# Editing a minibinder against the sigma factor SigL

The target is the ECF RNA polymerase sigma factor SigL from bacterium BMS3Bbin02, one of a family of proteins that direct bacterial RNA polymerase to particular promoters.

Target sequence: MITLNHRPMTSDDLLSQRGEDLRDTSDQIRQFVSRDYGKVVAAVGAATGDRDAAQDGVQTALLKVIGDGHKPDQLAAWVTVVAINEVRQVHRRRKTEQRVTERPADTTTQPIEGIAAATDLYAAIADLPERQREIVLMFYYLDTSVTDIAAAMKISSGTVKTQLHRARATMATRLGINEQGAT

The site is largely helical. It offers a nonpolar surface that includes Leu121, Tyr122, Ile125 and Phe139 to Tyr141, along with the charged side chains of Asp143 and Arg168. The binder is a 67-residue miniprotein that meets it with two helices and nearby loops.

Starting binder: MSFDFFDEKNLFRVFYLIYALLKIPDVDDSPDYEKKLKKFNEKAKKIKNDEEFEKEAEKFVEELKKR

Nothing here is measured: all structures and effects on binding are model predictions. Each mutant is compared with the parent sequence, the best design up to that point. Edits always refer to binder residues.

## Phe5Leu/Tyr33Glu

Assessed for binding to the target, this mutant is predicted to bind less strongly than the parent sequence. The binder shifts, and position 5 trades the target's Arg51 for Val41. Tyr33 rests on target Phe139 and hydrogen-bonds to Tyr140, whereas glutamate keeps neither contact. Losing that ring is a plausible cause, though the edits are not separated.

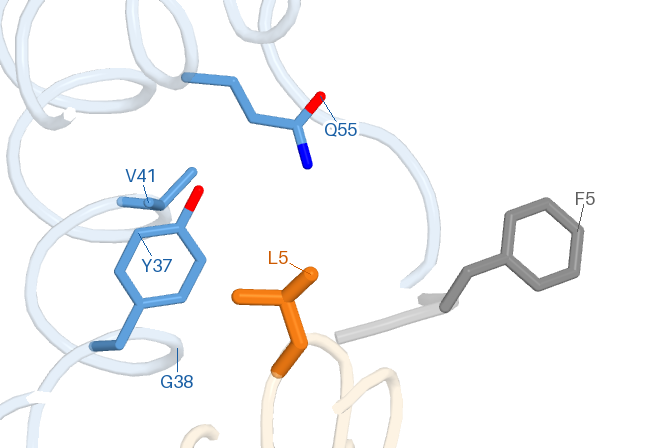
Phe5Leu near target Tyr37, Val41 and Gln55, with the old binder overlaid on the new pose; the old side chain is gray, the new one orange and the target blue. The close-ups each come from a single predicted structure, whose polar contacts are dashed; only those that persist from model to model count as bonds in the text.

## Leu21Phe/Glu34Ile

By the model's reckoning, this mutant is a far weaker binder. In the parent sequence, Leu21 only grazes target Tyr140, while Glu34 lies against Phe139 and Val146. The mutant cannot be placed reliably, so there are no new contacts to explain the loss.

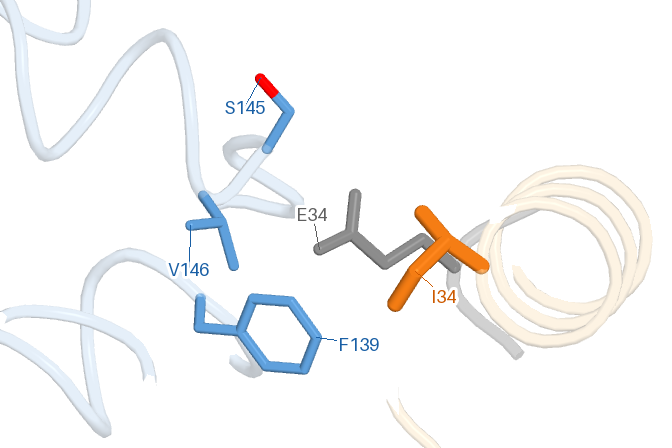
Glu34Ile overlaid on the parent pose, beside target Phe139, Ser145 and Val146.

## Phe6Trp/Leu22Asn

Our model suggests that these edits greatly hinder recognition of the target. Phe6 contacts target Ala42, but tryptophan merely brushes Gly45 and Ala46. Leu22 nestles among target Arg168, Met171 and Ile177, while polar asparagine meets only Ala172. The binder moves and its Leu22 neighborhood loosens, with Asp28 no longer lying against Arg168. This patch probably prefers a hydrophobic partner.

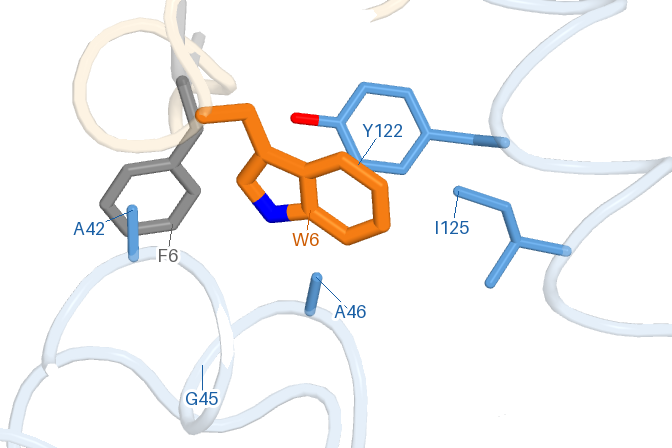
Phe6Trp near target Ala42, Gly45 and Ala46, with the old binder overlaid on the new pose.

## Phe6Tyr/Asn41Gly

This mutant is expected to bind less strongly than the parent sequence. Tyr6 loses the contact with target Ala42, and Gly41 has no side chain to replace asparagine's hydrogen bond to target Asp143. Glycine also tends to destabilize helices, which may add to the cost.

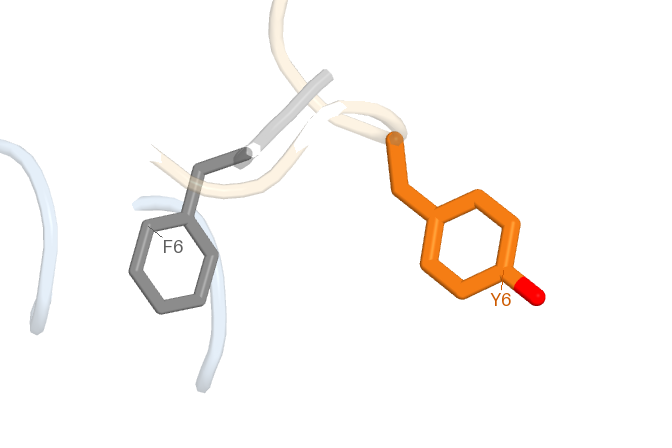
Phe6Tyr, with the old binder overlaid on the new pose and no target residue near enough to draw.

## Asn10Asp/Asp29Glu

The model rates this mutant a stronger binder, and it becomes the parent sequence. Position 10 gives up target Tyr141, but Glu29, one methylene longer than aspartate, reaches target His165. The binder resettles so that the backbones of Leu21 and Ile24 hydrogen-bond to target Arg168, and Glu34 adds a contact with Ser145. The benefit may come from this broader fit, and neither edit can be credited alone.

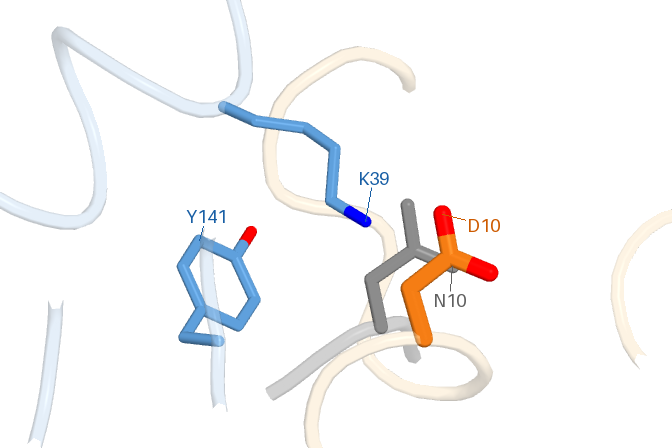
Asn10Asp beside target Lys39 and Tyr141.

## Phe6Leu/Phe15Leu

Our model suggests that these edits have little effect on recognition, so the parent sequence stays. Phe15 spans target Ala118, Leu121, Tyr122 and Ile125, while the smaller leucine keeps only Ala118 and Leu121. Meanwhile Leu6 settles against target Ala42 and Tyr141, and binder Phe12 picks up Ile115, perhaps compensating.

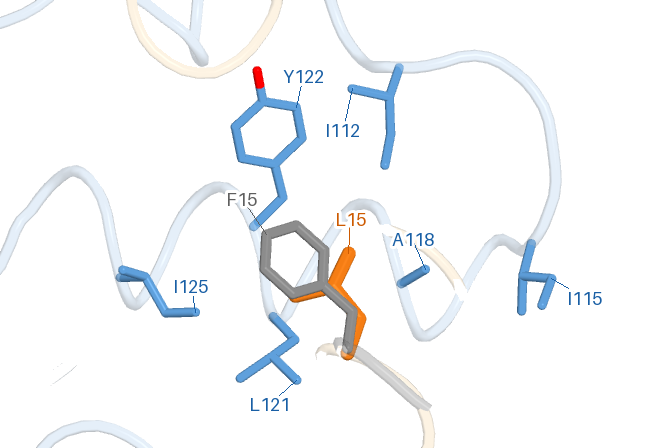
Phe15Leu among target Ala118, Leu121, Tyr122 and Ile125.

## Leu11Met/Phe15Leu

This mutant is predicted to bind about as strongly as the parent sequence, which is retained. In a shifted pose, position 11 moves from target Ile115 to Tyr141, and binder Phe12 takes over Ile115. Leu15 keeps Ala118, Leu121 and Tyr122 but misses Ile125. An aromatic ring seems dispensable here when a nonpolar side chain replaces it.

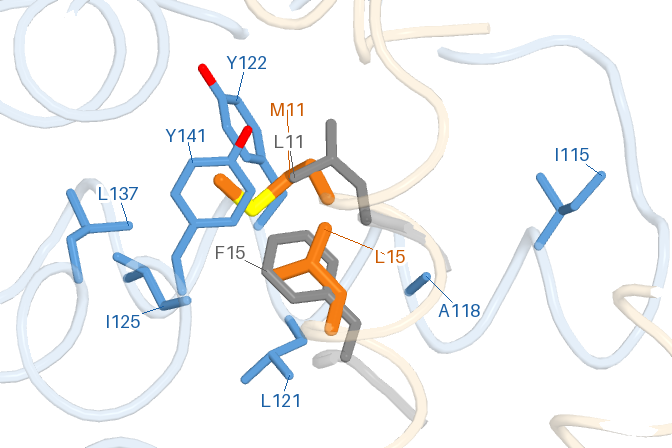
Leu11Met and Phe15Leu near target Ile115, Leu121, Tyr122 and Tyr141.

## Ile18Thr/Glu34Tyr

By the model's reckoning, this mutant is a much weaker binder. Thr18 still touches target Leu121 and Tyr140, but offers less nonpolar surface. Tyr34 reaches target Lys161 and Leu164, yet lacks the hydrogen bond that glutamate makes to the Val146 backbone. Binder Tyr33 also loses its hold on Phe139 and Tyr140. New contacts, including a salt bridge from binder Lys45 to Asp143, evidently do not repay the losses.

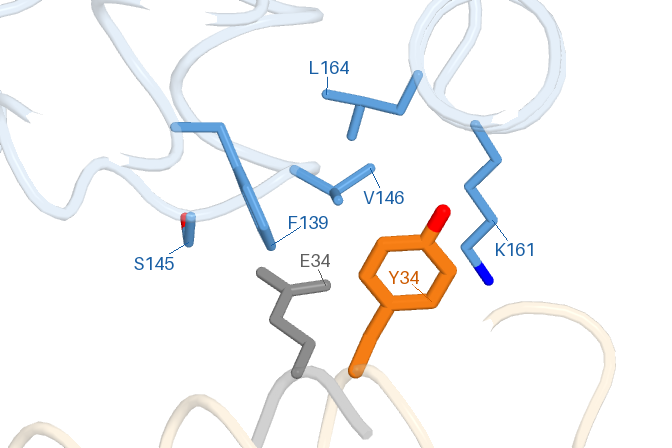
Glu34Tyr among target Phe139, Val146, Lys161 and Leu164.

## Ile24Tyr/Tyr33Glu

Our model suggests that these edits sharply hinder recognition. Glu33 again fails to engage target Phe139 and Tyr140. The backbone hydrogen bonds from positions 21 and 24 to target Arg168 disappear, and Asp28 leaves His165. Side chains can influence backbone contacts, and Tyr24 may do so by reshaping the loop.

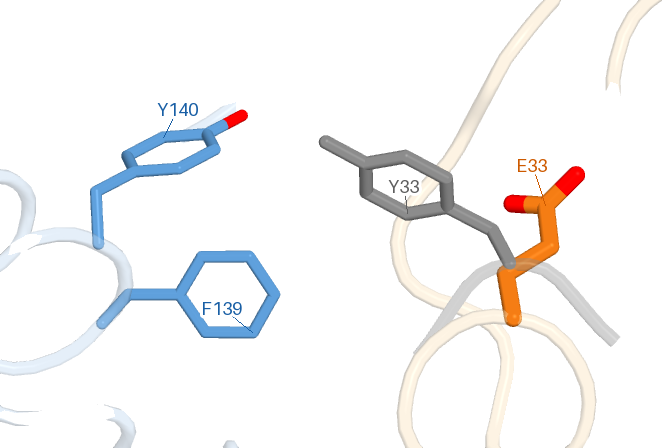
Tyr33Glu beside target Phe139 and Tyr140.

## Leu11Pro/Phe15Leu

Predicted binding is about as strong as that of the parent sequence, and the edits are not kept. Like methionine, Pro11 exchanges target Ile115 for Tyr141, with binder Phe12 filling in, and Leu15 again misses Ile125. Proline usually disrupts helices, but may be tolerated because position 11 lies near the start of the first.

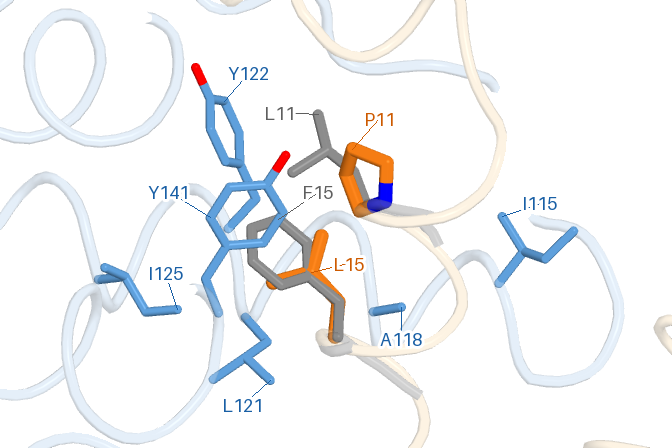
Leu11Pro and Phe15Leu near target Ile115, Leu121, Tyr122 and Tyr141.

## Phe15Met/Leu22Gln

The model ranks this mutant as a far weaker binder. It finds no dependable pose, so the fate of Phe15's contacts around target Leu121, and Leu22's with Arg168 and Met171, is unknown. Since position 15 accepts leucine and Leu22Asn also accompanies a large loss, the polar Gln22 is the likelier cause.

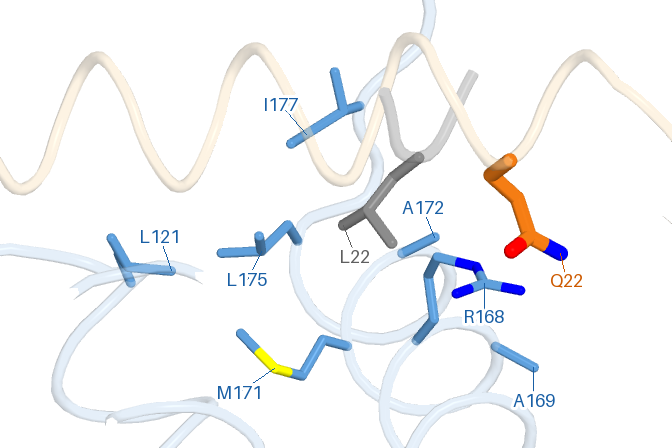
Leu22Gln near target Arg168, Met171, Leu175 and Ile177.

## Leu11Gln/Glu34Val

Our model suggests that these edits severely impair recognition. Gln11 loses target Ile115 and finds no lasting replacement. As the binder shifts, Val34 lies against target Asp143 and Ser145, away from Phe139 and Val146. Its hydrocarbon side chain cannot supply glutamate's hydrogen bond, and binder Asp28 also lets go of His165.

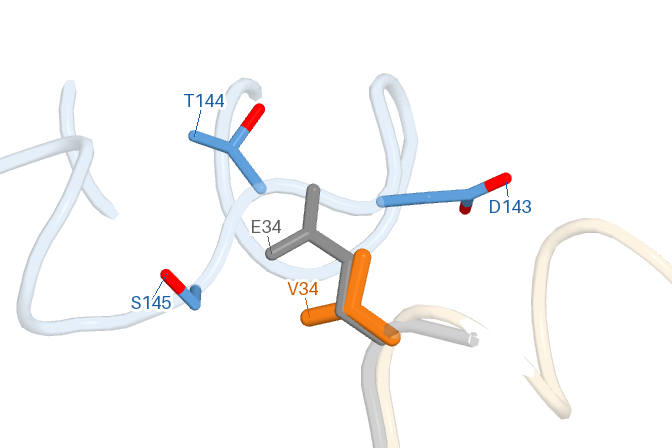
Glu34Val beside target Asp143, Thr144 and Ser145, with the old binder overlaid on the new pose.

## Phe5Leu/Lys23Arg

This mutant is expected to bind about as well as the parent sequence, which stays unchanged. Leu5 touches target Arg51, where Phe5 now has no persistent contact. Arg23 keeps lysine's charge but only skims target Ile177, which Lys23 rests against. The neutral result strengthens the suspicion that Tyr33Glu causes the loss in Phe5Leu/Tyr33Glu.

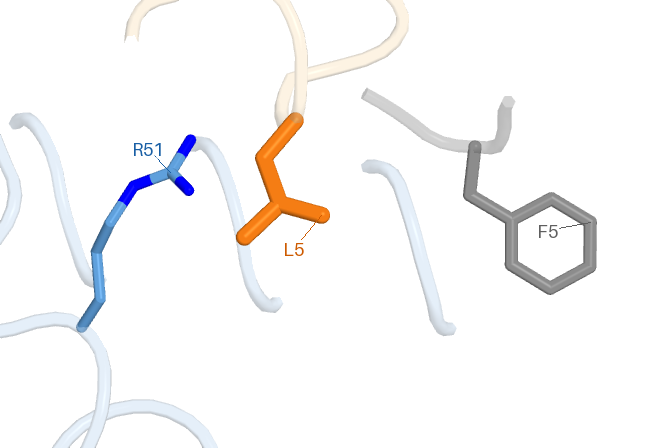
Phe5Leu beside target Arg51, with the old binder overlaid on the new pose.

## Phe15Asn/Glu34Ile

By the model's reckoning, this mutant binds far more weakly. Asn15 hydrogen-bonds to target Tyr122 and Tyr141, but loses Ile125 and puts an amide on a nonpolar patch, where shedding water is costly. Ile34 makes no stable contact, and in the altered pose binder Asp28 loses its salt bridge to Arg168. Either edit could be responsible.

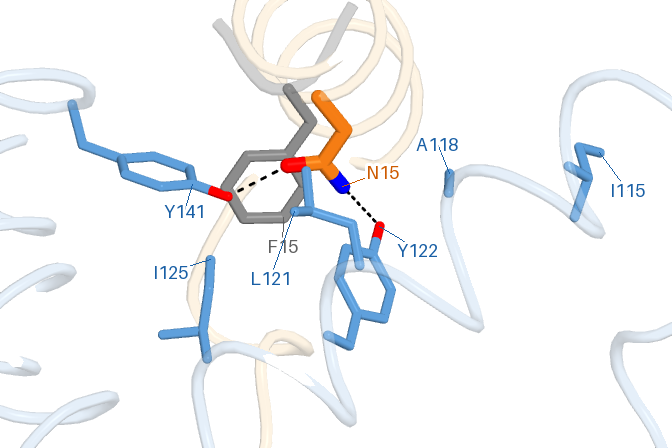
Phe15Asn among target Leu121, Tyr122, Ile125 and Tyr141.

## Glu29Asp/Glu34Pro

Our model suggests that these edits strongly hinder recognition. Shortened back to aspartate, position 29 no longer reaches target His165. Pro34 retains target Phe139 but loses Ser145 and Val146, including the hydrogen bond, and may also strain the second helix.

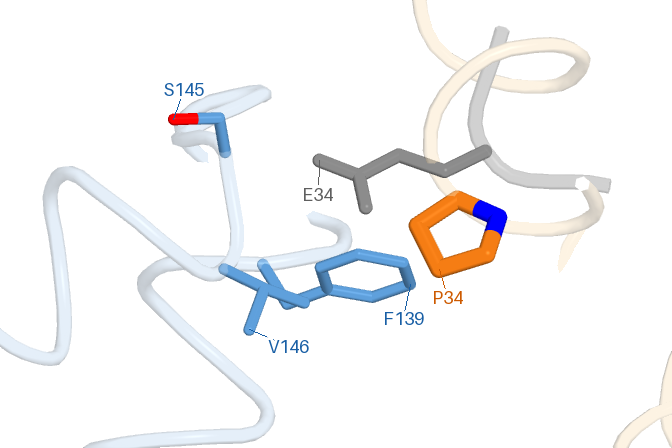
Glu34Pro beside target Phe139, Ser145 and Val146.

## Glu34Gln/Asn41Asp

This mutant is predicted to bind much less strongly than the parent sequence, although both edits nearly preserve side-chain shape. Gln34 keeps only target Ser145, suggesting that glutamate's carboxylate matters for bonding to the Val146 backbone. Asp41 replaces a hydrogen bond to target Asp143 with a close approach of negative charges, which should repel.

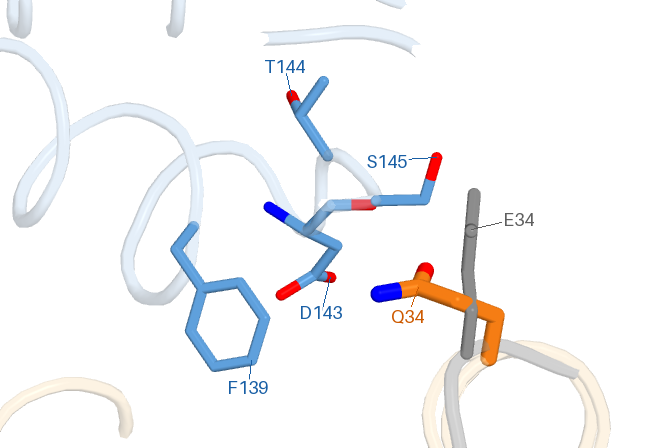
Glu34Gln near target Phe139, Asp143 and Ser145, with the old binder overlaid on the new pose.

## Leu11Phe/Leu21Phe

The model makes this mutant a far weaker binder. Phe11 moves from target Ile115 to Ala118 and Tyr122. Phe21 leans on target Tyr140 but loses the backbone hydrogen bond to Arg168, and binder Glu29 leaves His165. Both mutants carrying Phe21 fare poorly, hinting that its ring disturbs the fit, though Phe11 may contribute.

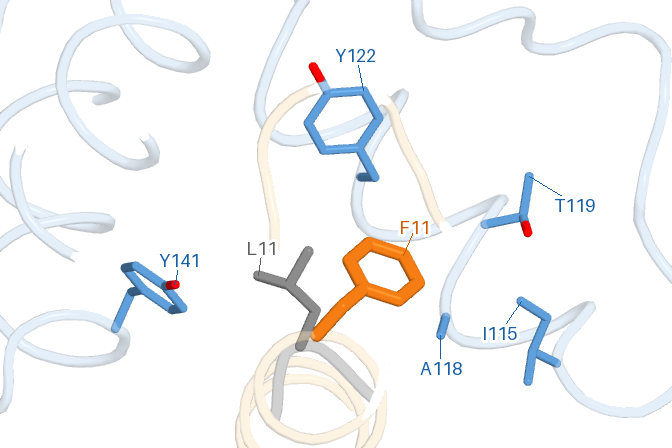
Leu11Phe near target Ile115, Ala118 and Tyr122.

## Ile18Leu/Tyr19Glu

Our model suggests that these edits enhance recognition, and the mutant becomes the parent sequence. Leu18 covers target Leu121 and Tyr140, as isoleucine does. Tyr19 lies against target Leu175 and Ile177, whereas Glu19 only brushes Leu121 and Ile177. These contacts do not explain the gain, though leucine's greater preference for helices might contribute.

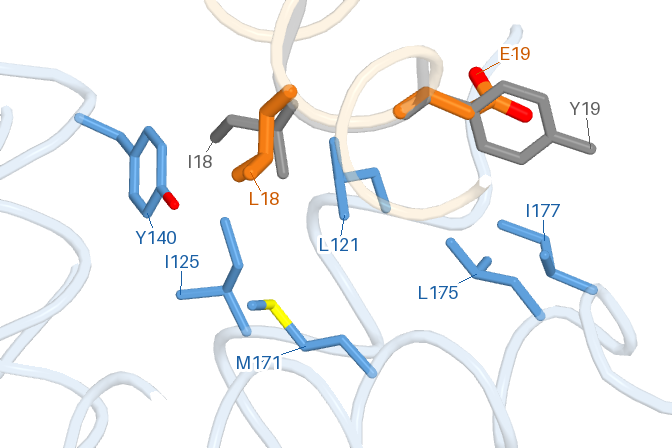
Ile18Leu and Tyr19Glu near target Leu121, Tyr140, Leu175 and Ile177.

## The resulting design

The best design carries Asn10Asp/Ile18Leu/Tyr19Glu/Asp29Glu. It is predicted to bind far better than the starting binder, with a confidently modelled interface in which Asp10 now touches target Lys39.

Final binder: MSFDFFDEKDLFRVFYLLEALLKIPDVDESPDYEKKLKKFNEKAKKIKNDEEFEKEAEKFVEELKKR

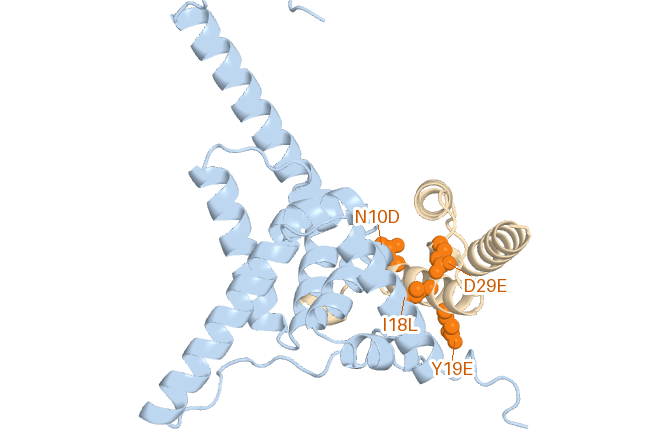
The final complex, with the target pale blue, the binder pale orange and the side chains that differ from the start as orange spheres.

## What this target wants from a binder

Because the edits come in pairs, individual preferences are inferences. The predictions favor a nonpolar face on the first helix: phenylalanine or leucine at 15 against target Leu121 and Tyr122, leucine at 18 against Leu121 and Tyr140, and leucine at 22 against Arg168, Met171 and Ile177.

Around the loop, they favor Leu21 and Ile24, whose backbones bond to target Arg168, along with Asp28 for a salt bridge to that arginine and Glu29 for reach to His165. On the second helix, they favor Tyr33 against target Phe139 and Tyr140, Glu34 bonding to the Val146 backbone, and neutral Asn41 beside Asp143. Leu37 and Lys38, never edited, add packing on Phe139 and a salt bridge to Asp143.

Positions 5, 6, 11 and 23 accept some substitutions, and 19 need not be aromatic. The predictions argue against polar side chains at 15, 18 and 22, aromatic rings at 21 and 24, glutamate at 33, and glycine or a negative charge at 41. They also discourage replacing Glu34, since every mutant that does so is predicted to bind far more weakly.